The target is a peptidase M15A C-terminal domain-containing protein from unclassified Caudoviricetes.

Target sequence: MRNFTIQELTASTTTAAKKINNDPTPEAAENLKQLVDNVLDPLRDAYGKPIRVNSGYRSPALNAAVKGSKTSQHVKGQAADITGGSKQENKKLFEMAQELNLPFCQLIDEKNFSWVHISYDKNNVKRQILHL

Starting nanobody, numbered sequentially along its chain: EVQLQESGGGLVQAGGSLRLSCAASGRTDSIDFMGWFRQAPGKEREFVAEIRLSGGITYYADSVKGRFTISRDNAKNTVYLQMNSLKPEDTAVYYCAAFSILDGQYDYWGQGTQVTVSS

Predicted starting complex, target first:
Amino acid sequence: MRNFTIQELTASTTTAAKKINNDPTPEAAENLKQLVDNVLDPLRDAYGKPIRVNSGYRSPALNAAVKGSKTSQHVKGQAADITGGSKQENKKLFEMAQELNLPFCQLIDEKNFSWVHISYDKNNVKRQILHL
Amino acid sequence: EVQLQESGGGLVQAGGSLRLSCAASGRTDSIDFMGWFRQAPGKEREFVAEIRLSGGITYYADSVKGRFTISRDNAKNTVYLQMNSLKPEDTAVYYCAAFSILDGQYDYWGQGTQVTVSS
Repeated sequence: MRNFTIQELTASTTTAAKKINNDPTPEAAENLKQLVDNVLDPLRDAYGKPIRVNSGYRSPALNAAVKGSKTSQHVKGQAADITGGSKQENKKLFEMAQELNLPFCQLIDEKNFSWVHISYDKNNVKRQILHL
Repeated sequence: EVQLQESGGGLVQAGGSLRLSCAASGRTDSIDFMGWFRQAPGKEREFVAEIRLSGGITYYADSVKGRFTISRDNAKNTVYLQMNSLKPEDTAVYYCAAFSILDGQYDYWGQGTQVTVSS
């Protein structure tokens, strides 16, 4: 992990989440490392500017508090919601992930490029692309 | 509505230091990051630094890393930019800005404060 930290990938700004433990399990922490090593670091290197993490690992309690899907990859430490600081930069990140042939599981444009959801599962590199 | 007010700009010799402040007021519970951008005459506005208000995680442009430090005082709804080892190329108008994760953009901007670094 070169450009991202576990602390950054477990941070949350939800007011309810400030009272919820979001320490990753050992398995989730390993999954975050795999996400960074295979997807986020290569993307950051190519992008050449900071990529901010809006949300990474979400404990089951935090995921429920933000009304996330029960099957969300955030709960496994396999996903991050990222931003380049604007909708234009997020569209660039979204396109670069495809152009670099990154081994993502999901790549999602959220709310008209308000952020980008990207995930990694070494056992499921399906490269699913969605606009939600 | 969020209002941002910058202070601390001025004239300084190369190698010197300045500290900028940005106070936020209004509906500050809707903002997630606060930061600084700068714009030199004839150039596009560029990112300088930002801090996540919850948890204090910071991000810096490569050009200022190691010289500038962003920090926050949650009790005062204020962020600071400590600028050390200033260079003439740091001369610009510095703008405070506030970012909302849900909107995916910097929605609120200050009026800017001039920083001039003489050689």

Nothing here is measured in the laboratory: both the structures and the effects on binding are computational predictions.

We begin with two substitutions, Phe33→Tyr in CDR1 and Arg52→Leu in CDR2. Their predicted effect on affinity is beneficial, and this variant becomes the current lead. Phe33 only packs against the target's Arg52. Tyrosine keeps that packing and adds hydrogen bonds to the target's Asn54 and the backbone of its Val53. The binder's own Arg52 had been bonding to the backbone of those same residues and to Thr13, while touching Ala11. Leucine simply rests against Thr13.

Elsewhere, the binder's Asp32 loses its hydrogen bond to the target's Thr13, and its Gly104 gains a backbone-to-backbone bond with the target's Lys87. Tyrosine seems to take over some of the arginine's polar work, though this round cannot divide the credit.

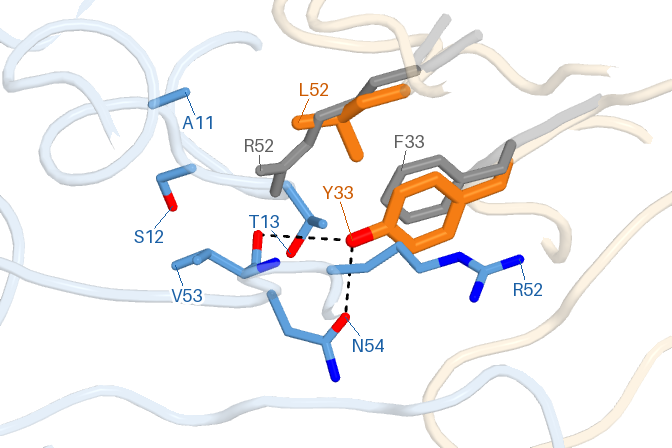
Phe33→Tyr and Arg52→Leu beside the target's Thr13, Arg52, Val53 and Asn54, with old side chains gray, new ones orange and target residues blue. Dashes in these pictures mark polar contacts in a single prediction; some don't hold up in repeat predictions, and the text doesn't count them.

Next come Tyr33→Phe and, in CDR2, Ile57→Val. Against the current lead, this variant loses heavily on predicted affinity. No reliable binding arrangement emerges, so we can reason only from the old contacts. Phenylalanine lacks the hydroxyl that bonds to the target's Val53 and Asn54, and valine offers one carbon less to its Gln7, Glu8 and Ala11. Either could matter.

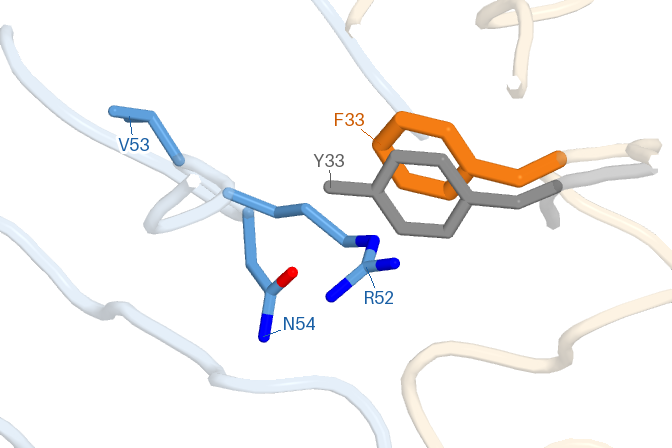
Tyr33→Phe with the target's Arg52, Val53 and Asn54.

Now we move to CDR3, with Asp103→Ser. This variant is predicted to bind more strongly than the current lead, and takes its place. Aspartate and serine alike only graze the target's Lys87 and Ser114, so the local contacts do not explain the gain. The binder's Tyr106, however, now packs against the target's Gly85. Perhaps a small, neutral residue lets the loop settle differently.

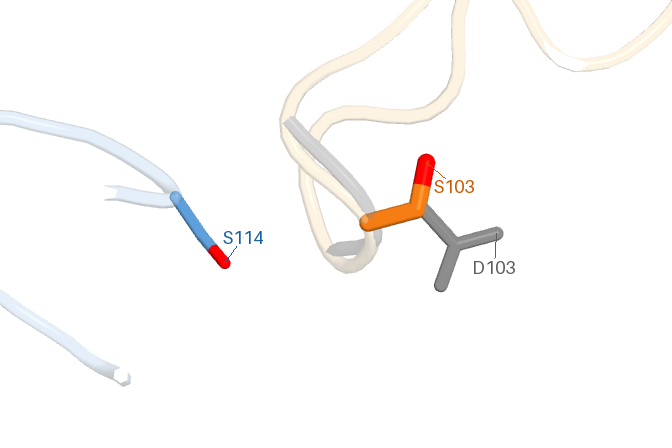
Asp103→Ser with the target's Ser114.

One position back, we have Leu102→Val. It seems from the prediction that this variant binds less strongly than the current lead, so leucine stays. The backbone of Leu102 hydrogen-bonds to the target's Ser114, whereas valine hardly reaches that residue. Valine branches right beside the main chain, which may pull the loop out of bonding position.

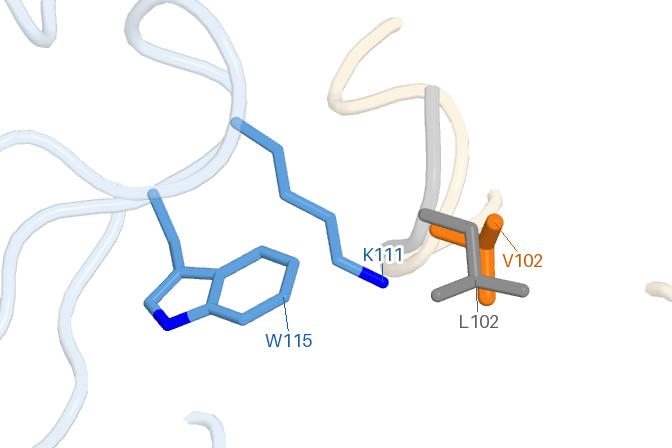
Leu102→Val with the target's Lys111 and Trp115.

The next round pairs Tyr33→Ile with Leu52→Phe. For this variant, predicted binding deteriorates sharply, and the complex cannot be modelled with confidence. Isoleucine has neither the ring that lies against the target's Arg52 nor the hydroxyl for Val53 and Asn54. Phenylalanine, meanwhile, brings more bulk to where leucine meets the target's Thr13. We cannot separate the two effects.

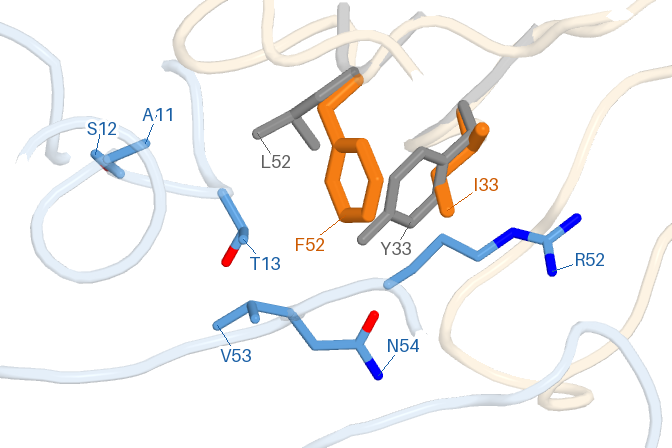
Tyr33→Ile and Leu52→Phe, laid onto the earlier pose, with the target's Thr13, Arg52, Val53 and Asn54.

If Leu52→Phe were made with Ser103→Thr instead, binding would be expected to suffer severely. The binder's placement is uncertain here too. Threonine adds only a methyl group at a position that skims the target's Lys87 and Ser114, though its branching could disturb CDR3. Phe52 is common to this round and the previous one, so a rigid ring may fit poorly beside Thr13, but neither round tests it alone.

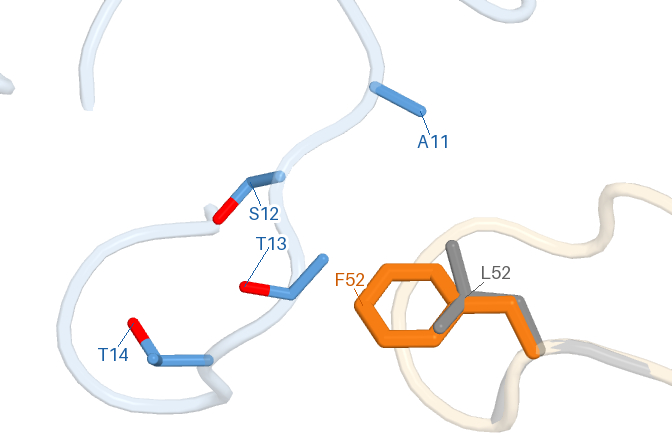
Leu52→Phe, laid onto the earlier pose, with the target's Ala11, Ser12, Thr13 and Thr14.

Back in CDR3, take Gln105→Leu. The computed effect on affinity is strongly detrimental, with no dependable bound structure. Glutamine makes only glancing contact with the target's Gly85, so lost contacts hardly account for this. A hydrophobic side chain here might favor a different loop shape.

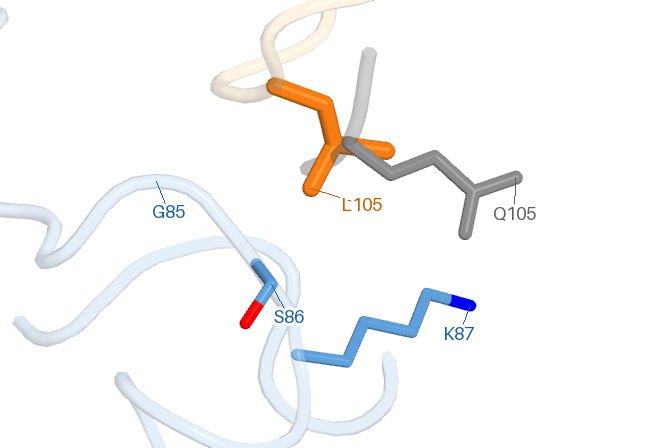
Gln105→Leu with the target's Gly85, Ser86 and Lys87.

Now two substitutions in CDR2, Ile57→Asn and Tyr59→Trp. On predicted affinity, this variant loses to the current lead by a wide margin, and the model finds no convincing way to dock it. Ile57 lies against the target's Gln7, Glu8 and Ala11, where polar asparagine may pack less well. Tyr59 packs against the target's Glu8, Pro50 and Arg52, and hydrogen-bonds to Glu8 and the Val53 backbone. Tryptophan is larger and has no hydroxyl, so it is unlikely to reproduce that network. Either substitution could be responsible.

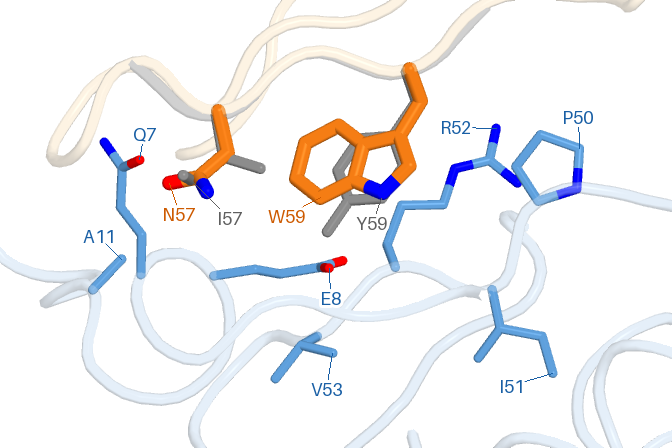
Ile57→Asn and Tyr59→Trp, laid onto the earlier pose, with the target's Gln7, Glu8, Ala11, Pro50, Arg52 and Val53.

What about Tyr33→Phe by itself? The variant is computed to bind far less strongly than the current lead, with no trustworthy pose. Only the hydroxyl is removed, which points to its bonds with the target's Val53 and Asn54 as an anchor. Remember that the starting design does dock with Phe33, but it has the binder's Arg52 bonding to those residues. The inference is that this stretch of the target needs a polar partner from one position or the other.

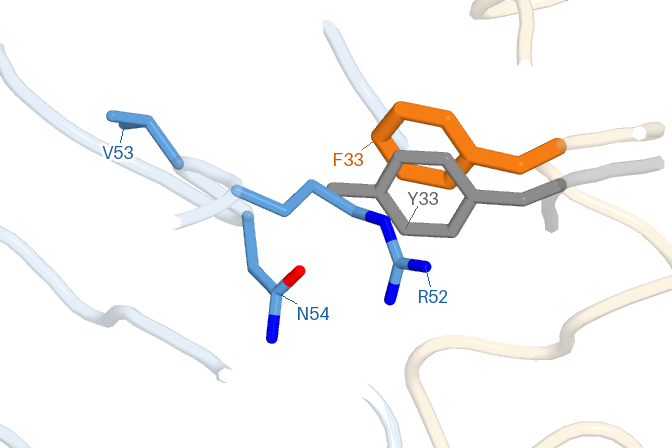
Tyr33→Phe with the target's Arg52, Val53 and Asn54.

We turn to Ser54→Arg in CDR2, together with Tyr106→Glu in CDR3. This variant appears, in the model, to bind much less strongly than the current lead, and its position on the target is unresolved. Ser54 sits against the target's Thr13 and hydrogen-bonds to the Ser12 backbone, a close fit that a long arginine may not manage. Glutamate puts a charge where a ring covered the target's Gly85. Both are plausible causes.

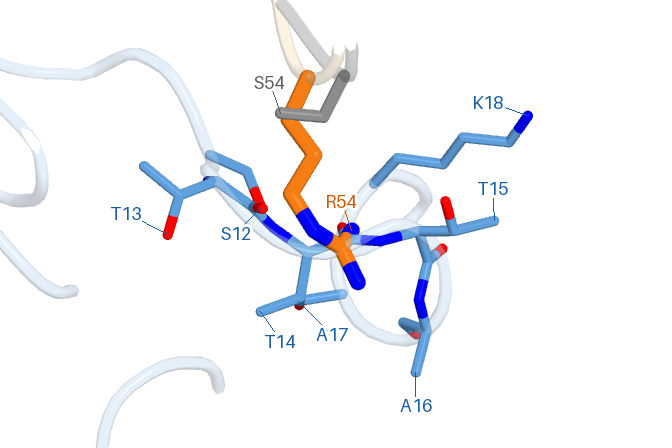
Ser54→Arg, laid onto the earlier pose, with the target's loop around Ser12, Thr13 and Thr14.

Then we have the neighbors Ser103→Asn and Gly104→Phe. Modelled binding deteriorates greatly, leaving no credible complex. Ser103 contributes little direct contact, but Gly104 makes the backbone bond to the target's Lys87. Glycine allows close approach and backbone angles that phenylalanine disfavors. That is a reasonable explanation, although asparagine may contribute too.

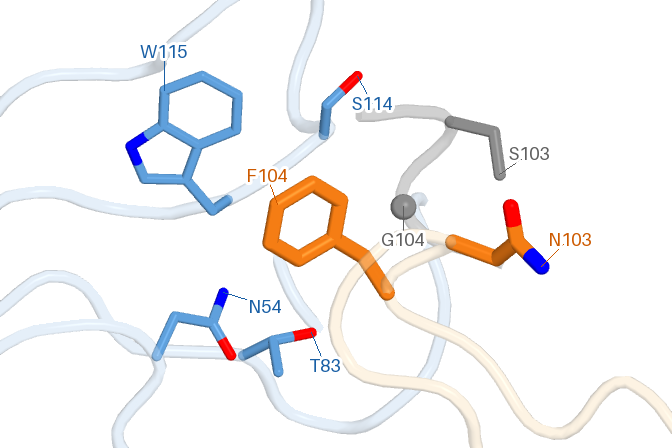
Ser103→Asn and Gly104→Phe with the target's Asn54, Thr83, Ser114 and Trp115.

If Tyr33→Asn were made, predicted binding would be badly compromised. The model again cannot place the binder reliably. Asparagine can form hydrogen bonds, but it is probably too short to reach the target's Val53 and Asn54, and it offers Arg52 no ring. Taken with phenylalanine and isoleucine, this suggests that position 33 needs both the ring and its polar tip.

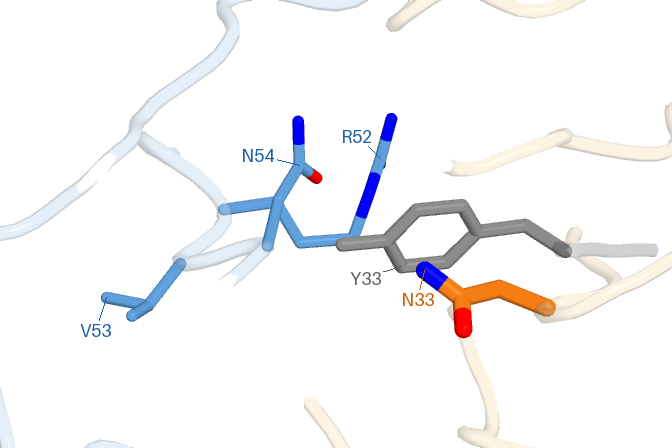
Tyr33→Asn with the target's Arg52, Val53 and Asn54.

Consider Tyr106→Trp. The expected effect on affinity is heavily detrimental, and no well-defined complex results. Tyrosine packs on the target's Gly85, whose lack of a side chain lets a ring lie close to the backbone. Tryptophan is aromatic too, so size and shape, or the hydroxyl, may matter here.

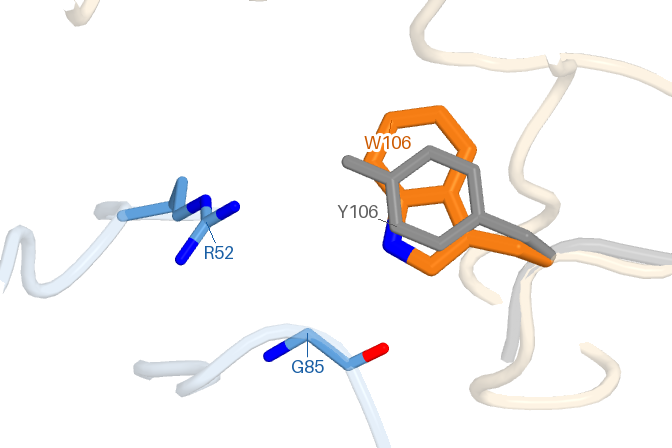
Tyr106→Trp, laid onto the earlier pose, with the target's Arg52 and Gly85.

Also in CDR3 is Phe99→Ile. Against the current lead, this variant loses badly on computed affinity and has no confident placement. Phe99 covers the target's Thr83 and Gly85. Isoleucine remains hydrophobic, but its shorter, branched shape probably cannot replace a flat ring on that surface.

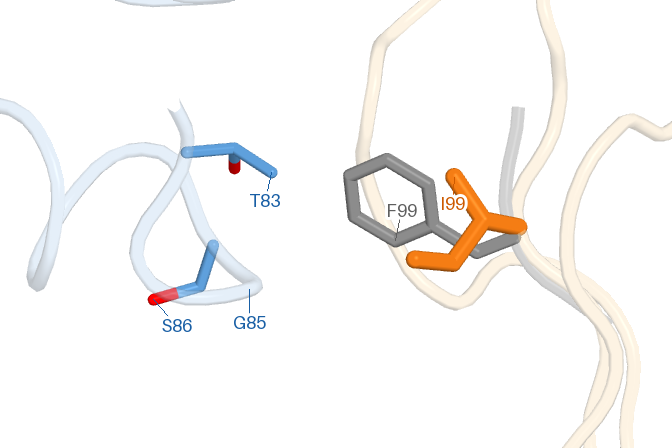
Phe99→Ile, laid onto the earlier pose, with the target's Thr83, Gly85 and Ser86.

Now Gly104→Pro. The variant is predicted to bind far less strongly than the current lead, without a reliable bound structure. Proline restricts the backbone and has no amide hydrogen, just where glycine bonds to the target's Lys87. As with phenylalanine, the likely cost is glycine's flexibility and small size.

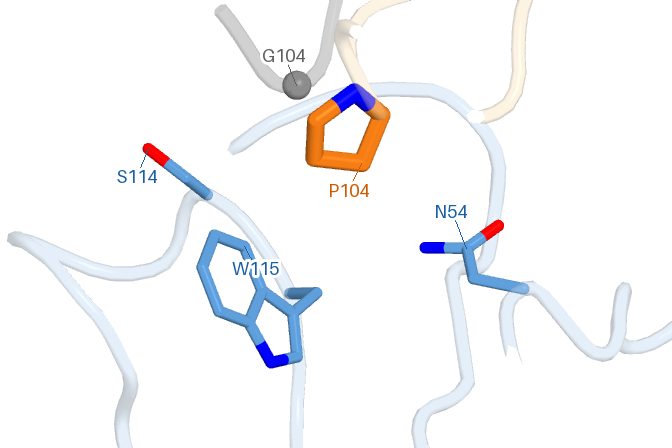
Gly104→Pro with the target's Asn54, Ser114 and Trp115.

The best design therefore carries Phe33→Tyr, Arg52→Leu and Asp103→Ser. It is predicted to bind far better than the starting nanobody, and its interface is modelled with confidence.

Final sequence: EVQLQESGGGLVQAGGSLRLSCAASGRTDSIDYMGWFRQAPGKEREFVAEILLSGGITYYADSVKGRFTISRDNAKNTVYLQMNSLKPEDTAVYYCAAFSILSGQYDYWGQGTQVTVSS

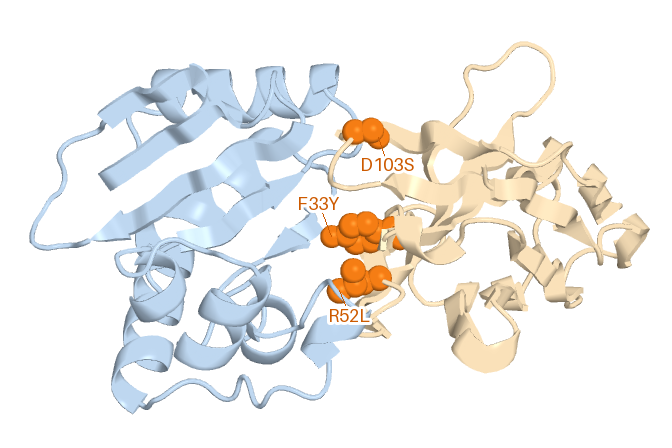
The whole final complex, with the target pale blue, the binder pale orange and the side chains that differ from the start as orange spheres.

So what does this target want? The predictions favor two binder tyrosines, at 33 and 59, each packing against the target's Arg52 and bonding to its Val53 backbone. The evidence is firmest for Tyr33. The binder's Phe47 and a salt bridge from its Glu50 complete that site, though neither is varied here. Along the target's Gln7 to Thr13, the favored design uses aliphatic Leu52 and Ile57 and a small, hydrogen-bonding Ser54.

In CDR3, the predictions favor the rings of Phe99 and Tyr106 over the target's Gly85, with Leu102 and Gly104 preserving backbone bonds to its Ser114 and Lys87. They prefer serine to aspartate at 103, and glutamine to leucine at 105. They argue against losing the ring or hydroxyl at 33, swapping out the CDR3 rings, and stiffening that loop. More tentatively, since those substitutions come only in pairs, they discourage added bulk in CDR2.